The target is a bacterial transcriptional activator domain-containing protein from an unclassified Paenibacillus, possibly just one domain of it: MYTGDLFGDKAYVWATYEMERYARLYASFSVKLAAALISLRDMNAASKLLLKLNERNPLDESVVRHLMTIREQTGDKKGLTALYTDYVRLLSRELGIRPSEEMIHLYELLVSRFSDKK

The starting design was an 81-residue minibinder: MSEEEEEEKEEIALEIVDLIKEFLKELRKEQIPFPDEDIMELIEIAIEVISKRLKDPEVIKRINERLPELLKFYFEAKAEQ

Backbone model:
């Protein structure tokens, strides 16, 4: 990949804009791809993709929701709880907000499925 | 697994391959720069999904309809590493 430092700050701004455009497209596509992989029951591939997205944007609620679903479906209650509490802590620390009602309800629903004595 | 259930998963697998292919084509058409590692990873996912279903000649035939374009993207990305 060629750097644009020959063109100064205008080339840098354009490159930054295009990489942000890519990042949005890649994230949106990768969530769709992960959902399809989950439908195929390929939890390893879905999880790997979603974890990469989570590293890039830990505050992306859609990504965290899908990871939580995978951990419930694979029987990983400790991982589900850790994922949610880390997300809540990060939201509080970085944005000073609480999770959405939808996220809270999803977490409670998924946790309740373990108490049904799997 | 029932034969009907396996056919549904085959269709989902082929849809996944098509989704990856169309995304890569869109990036190229719109001239959106992308990290080569991301492209190679998406193609590796497609190959993994395909490889789990290489036990049926009908699946192989349908894969051959899709594989050449994916390989083109993969080797182009690999050559730029």
């Amino acid at each position: 990949m060629y750097t644009g430092d020959l063109f100064g700050d205008k080339a840098y701004v354009w490159a930054t804009y295009e990489m942000e455009r890519y990042a949005r497209l890649y994230a949106s596509f990768s969530v769709k791809l992960a959902a399809a992989l989950i439908s195929l029951r390929d939890m390893n591939a879905a999880s790997k993709l979603l974890l990469k997205l989570n590293e890039r944007n830990p505050l992306d609620e859609s990504v965290v929701r899908h990871l939580m679903t995978i951990r419930e479906q694979t029987g990983d209650k400790k991982g589900l709880t850790a994922l949610y509490t880390d997300y809540v802590r990060l939201l509080s620390r970085e944005l000073g907000i609480r999770p959405s009602e939808e996220m809270i309800h999803l977490y409670e629903l998924l946790v309740s499925r373990f108490s049904d004595k799997k | 697994m029932s034969e009907e259930e396996e056919e549904e998963k085959e269709e989902i697998a082929l849809e996944i391959v098509d989704l990856i292919k169309e995304f890569l084509k869109e990036l190229r058409k719109e001239q959106i720069p992308f990290p080569d590692e991301d492209i190679m990873e998406l193609i590796e996912i497609a190959i993994e999904v395909i490889s789990k279903r290489l036990k049926d000649p009908e699946v192989i035939k349908r894969i051959n309809e899709r594989l050449p374009e994916l390989l083109k993207f993969y080797f182009e990305a690999k050559a730029e590493q």

The site was mostly helical, with a hydrophobic stretch (Y22, L25, Y26, F29, L33, A36, L37, L40) bordered by charged residues, including E18, R21, D42, K52 and R56. The binder met it with its first two helices and the loop between them. All structures and outcomes described here are model predictions, plausible but untested by experiment.

Mutations always refer to the binder. Each mutant was made from and compared with the baseline, the best design up to that point.

## Mutant 1

D38S/V49F ranked far worse than the starting design. In helix 2, D38 had hydrogen-bonded to target Y22 and formed salt bridges with target K52 and R56, while V49 had rested on target L40. The mutant had no reliable pose. Serine cannot form salt bridges and phenylalanine may have been too bulky, so either could have been responsible.

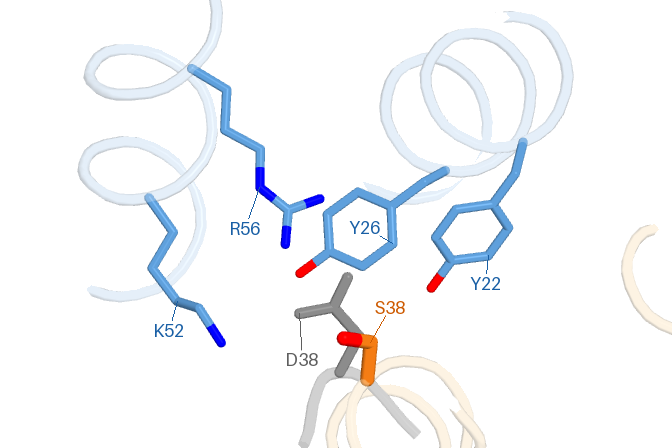
D38S beside target Y22, Y26, K52 and R56, with the old side chain gray, the new one orange and target residues blue. The close-ups each come from a single predicted structure, whose polar contacts are dashed; the description keeps to bonds found in a majority of the models.

## Mutant 2

D38E/V49S was expected to enhance affinity and became the baseline. The longer E38 preserved aspartate's contacts with target Y22, Y26, K52 and R56. S49 left target L40 and hydrogen-bonded to target D42, while helix 1 rearranged its packing. A small hydroxyl plausibly suited this charged edge better than valine, though neither mutation was tested alone.

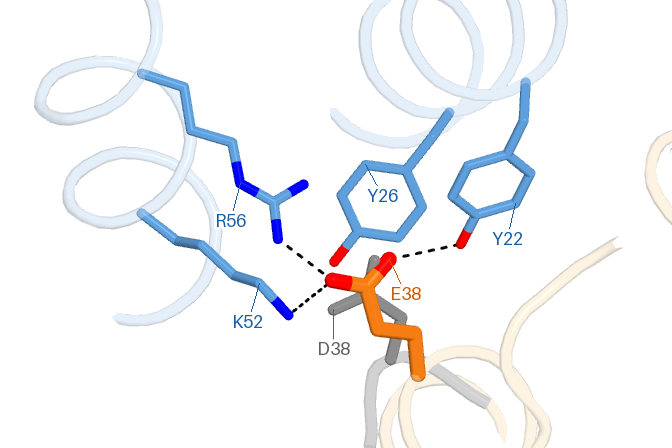
D38E with target Y22, Y26, K52 and R56.

## Mutant 3

With L19W/P33W/I45Y, computed binding went down sharply. L19 in helix 1 had touched target K32, loop residue P33 target E18, and I45 in helix 2 target K48 and L49. The model could not place the mutant with confidence, perhaps because the large aromatic rings crowded the interface.

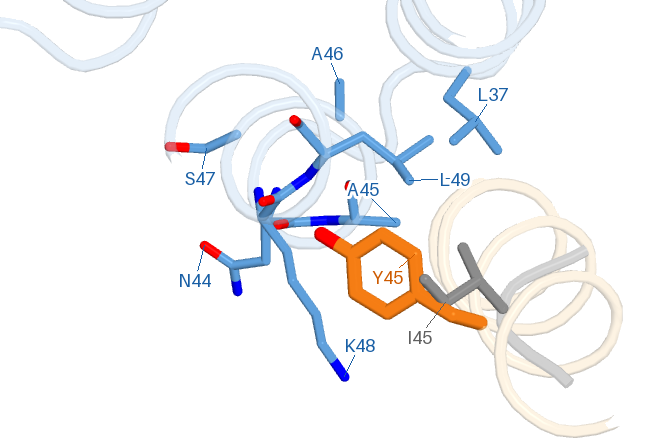
I45Y laid onto the earlier pose, near target L37, A45, K48 and L49.

## Mutant 4

I32E/S49A/R53G was inferior by the score. Loop residue I32 had packed against target R21 and Y22, but glutamate made no lasting contact. A49 touched target L37 and could not hydrogen-bond to target D42. At the end of helix 2, glycine gave up R53's hydrogen bonds to the backbone of target L40 and R41. Each loss could have contributed.

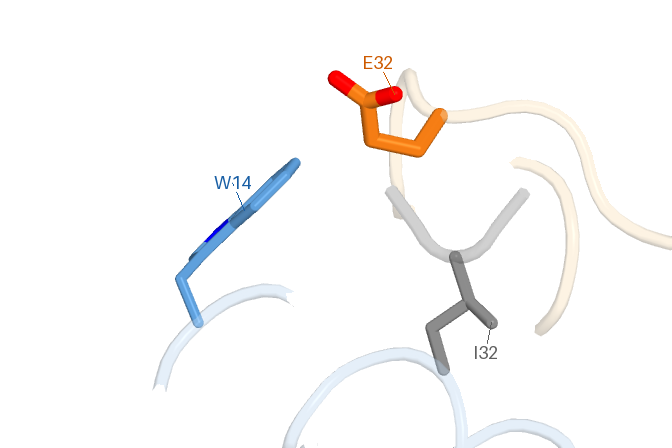
I32E near target W14, with the old binder laid onto the new pose.

## Mutant 5

K9E/E38L/E41L was expected to reduce affinity greatly. Position 9 in helix 1 still leaned on target L40. L38 stayed against target Y26 and R56 but lost the hydrogen bond to target Y22 and its salt bridges. L41 merely packed on target K52, where glutamate had paired with target K48 and K52. Hydrophobic contact was apparently a poor substitute for charge pairing at this basic patch.

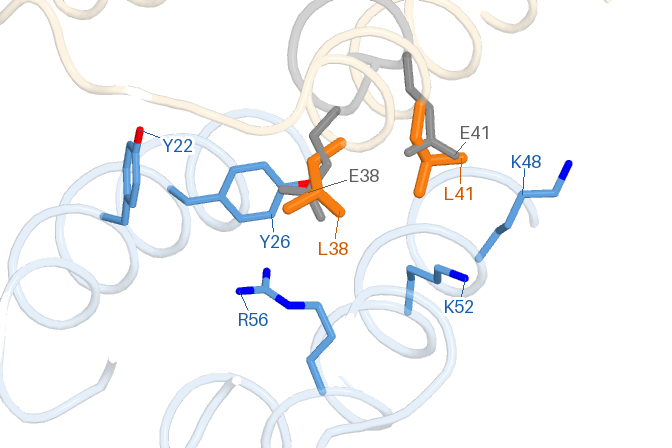
E38L and E41L with target Y22, Y26, K48, K52 and R56.

## Mutant 6

Computed binding went up with L19I/F23L/K52R, which became the baseline. In helix 1, L19 had touched only target K32, whereas I19 also reached target F29 and L33. The smaller L23 kept target L25 and F29 but released Y26. Binder R52, in helix 2, retained lysine's salt bridge to target D42. A closer fit around target F29 and L33 may explain the gain, but the mutations' shares could not be separated.

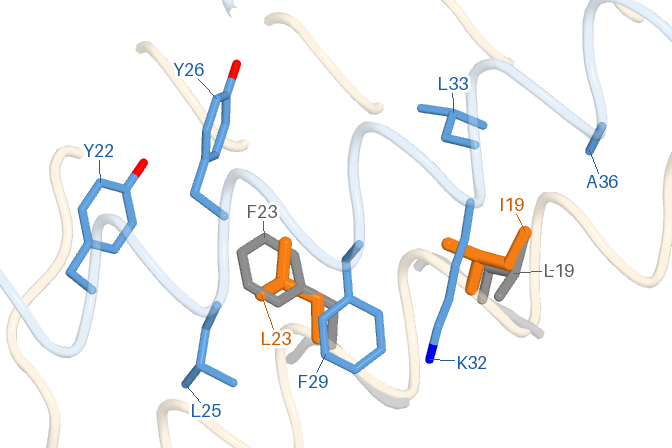
L19I and F23L among target L25, Y26, F29, K32 and L33.

## Mutant 7

E30Q/R53K ranked about level with the baseline, which stayed in place. At the end of helix 1, Q30 replaced the salt bridge to target R21 with hydrogen bonding. K53 still packed on target L40 and D42, and its backbone hydrogen bond went to target R41 instead of L40. Both mutations seemed to offer comparable polar contacts.

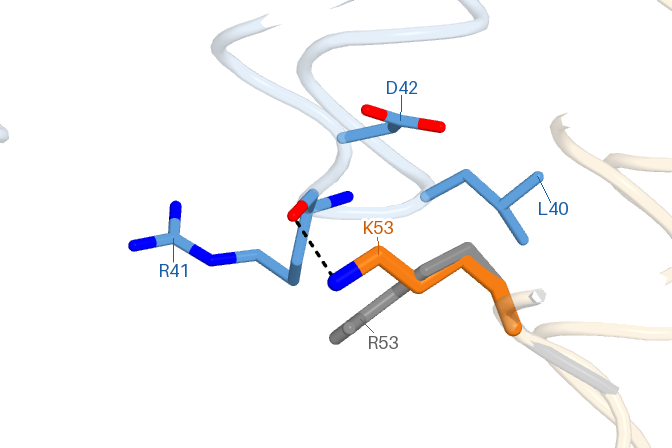
R53K with target L40, R41 and D42.

## Mutant 8

E7K/E22Q/F34P left computed binding essentially unchanged and was not kept. Position 7 had no stable target contact with either charge, and Q22 lay against target F29 as glutamate had. In the loop, P34 took over phenylalanine's packing on target Y22, although binder P33 lost touch with target E18.

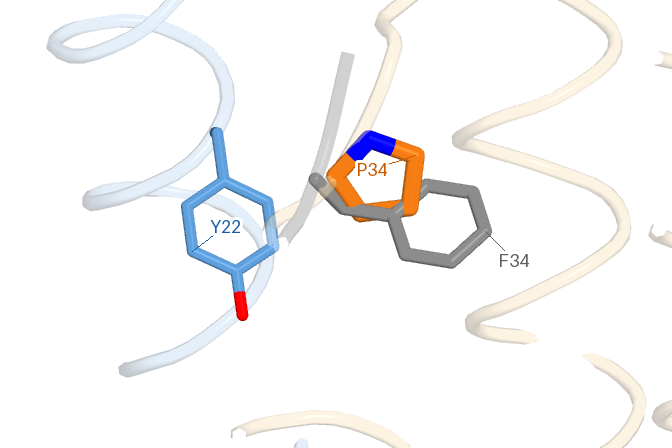
F34P beside target Y22.

## Mutant 9

By the score, F34P/A46S/I60A was neither superior nor inferior, so the baseline stood. This time P34 only grazed target Y22. S46 in helix 2 brushed target L33, and position 60 in helix 3 remained off the interface. Close packing by position 34 seemed dispensable.

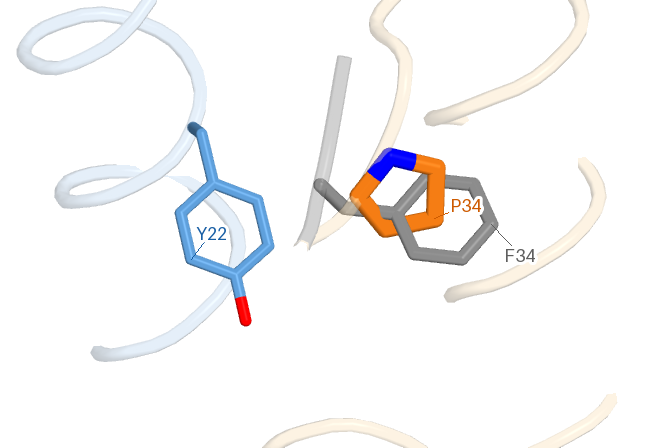
F34P and target Y22.

## Mutant 10

I19L/S49A/E69S ranked much worse. Leucine at 19 kept target F29 and K32 but lost L33. A49 gave up the hydrogen bond to target D42 for a faint contact with L37, and position 69 in helix 3 never engaged the target. The losses at 19 and 49 were the likelier causes, and binder I32 and P33 also shed contacts.

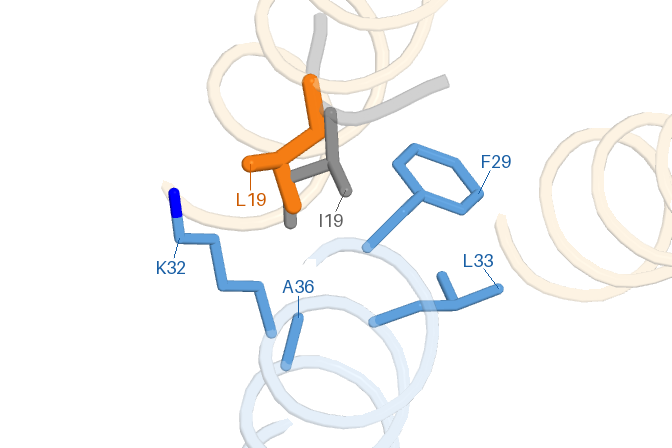
I19L with target F29, K32, L33 and A36.

## Mutant 11

Computed binding fell steeply for E38K/E41T/S49L, and no dependable pose emerged. The baseline had paired E38 with target K52 and R56, E41 with target K52, and S49 with target D42. Lysine would bring positive charge to a basic patch, threonine cannot form a salt bridge, and leucine has no hydroxyl, so all three were plausible culprits.

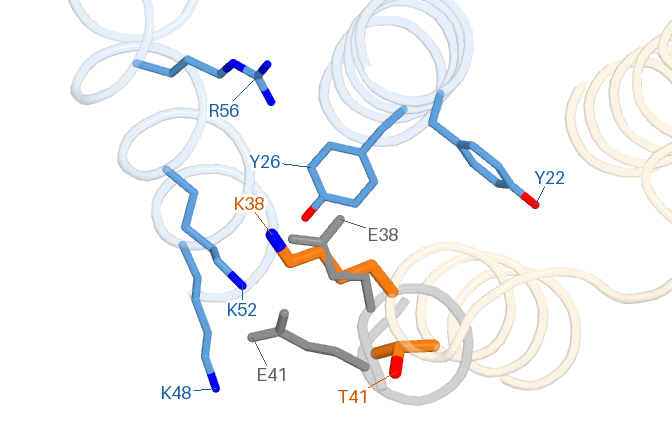
E38K and E41T with target Y22, Y26, K48, K52 and R56.

## Mutant 12

I12V/I32L was expected to leave affinity about the same and was not adopted. In helix 1, valine covered target A36, S39 and L40 as isoleucine had. L32 kept target R21 and traded Y22 for E18. Both positions appeared to tolerate a modest change of aliphatic shape.

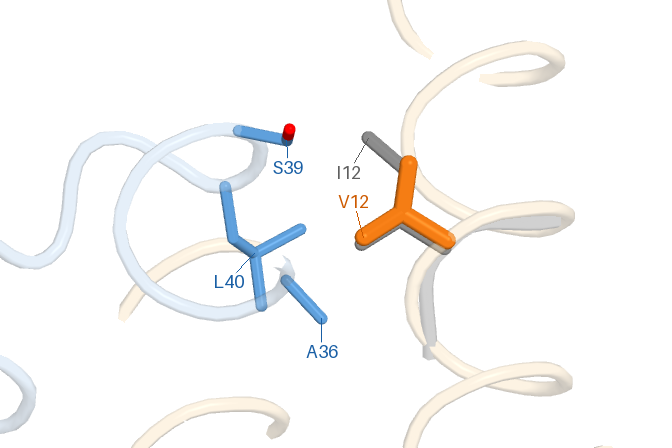
I12V against target A36, S39 and L40.

## Mutant 13

F34P/E65Q tied with the baseline, or nearly so, and did not replace it. Proline again packed on target Y22, while position 65 in helix 3 made no steady contact before or after. This was further evidence that position 34 did not need an aromatic ring.

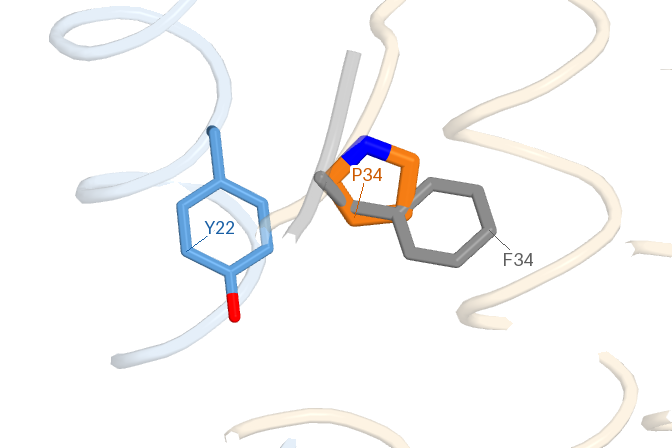
F34P next to target Y22.

## Mutant 14

E26N/E38D/R52W was expected to reduce affinity. N26 in helix 1 preserved the packing on target L25 and F29. D38 kept the salt bridges to target K52 and R56 but lost target Y22, although aspartate had reached it in the starting design. Binder W52 forfeited the salt bridge to target D42 and hardly met L40. Weaker polar contacts at both ends of helix 2 may have been the cause.

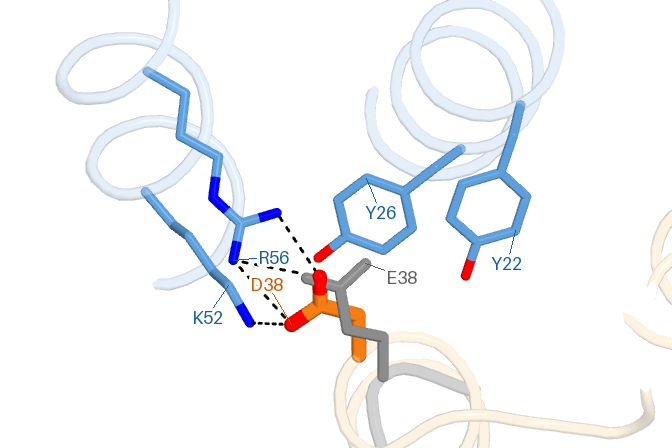
E38D with target Y22, Y26, K52 and R56.

## Mutant 15

For E30Q/F34P, computed binding held roughly steady, and the baseline was retained. Q30 hydrogen-bonded to target R21 in place of the salt bridge, and P34 stayed on target Y22. As in mutant 7, a neutral polar partner seemed sufficient for that arginine.

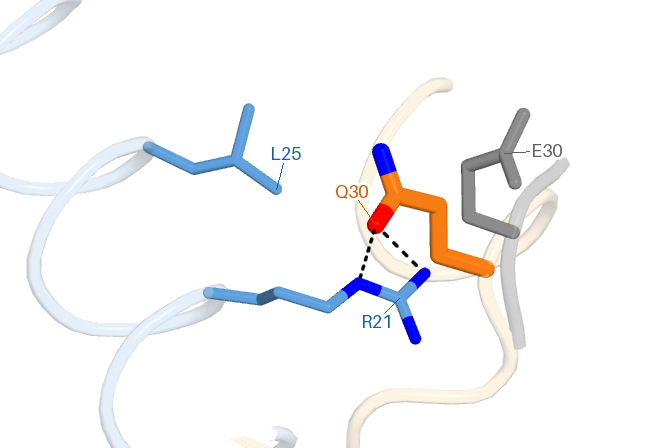
E30Q near target R21 and L25.

## Mutant 16

K29R/I32D/S49A was far inferior by the score. Position 29 in helix 1 made no lasting contact either way. D32 lost isoleucine's packing on target R21 and Y22 and sat near target E18, where like charges probably repelled. A49 again lacked the hydrogen bond to target D42. Every mutant carrying S49A ranked worse, though always alongside other mutations.

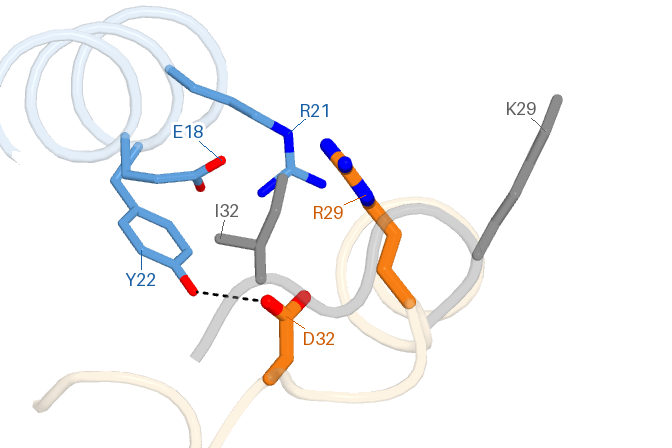
I32D and K29R with target E18, R21 and Y22, the old binder laid onto the new pose.

## What the target wants

The best design overall was mutant 6, which carried L19I/F23L/D38E/V49S/K52R relative to the start. It ranked better than the starting design and had a confidently predicted interface: MSEEEEEEKEEIALEIVDIIKELLKELRKEQIPFPDEEIMELIEIAIESISRRLKDPEVIKRINERLPELLKFYFEAKAEQ

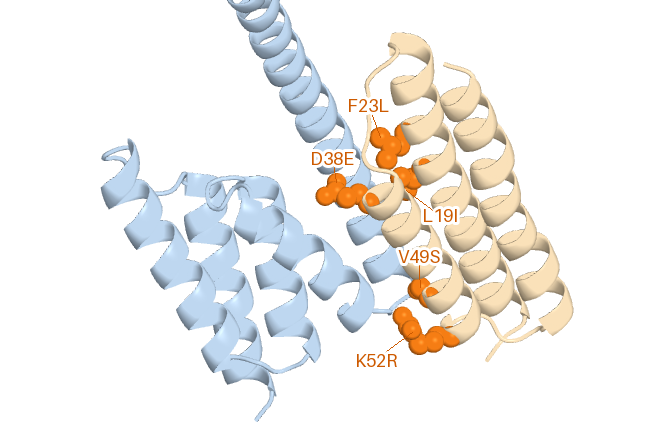
The final complex, with the target pale blue, the binder pale orange and side chains that differ from the start as orange spheres.

The predictions favored a hydrophobic center with matched polar edges, though mutations always came in groups, so single-position preferences are inferences. Along helix 1, they favored medium aliphatic side chains: isoleucine or valine at 12, I16, I19 and L23, covering the target from L25 to L40. In the loop, isoleucine or leucine at 32 suited the surface by target R21.

On helix 2, the predictions favored acids at 38 and 41, facing the basic patch of target K52 and R56, with E38 also bonding to target Y22. Near target D42, they favored a small hydroxyl at 49, a positive charge at 52, and arginine or lysine at 53 to reach the target backbone. Position 30 accepted glutamate or glutamine, and 34 phenylalanine or proline.

The predictions argued against losing the negative charge at 38 or 41, placing an acid at 32, replacing S49 with alanine or leucine, putting tryptophan at 52 or glycine at 53, and adding bulky aromatics together at 19, 33 and 45.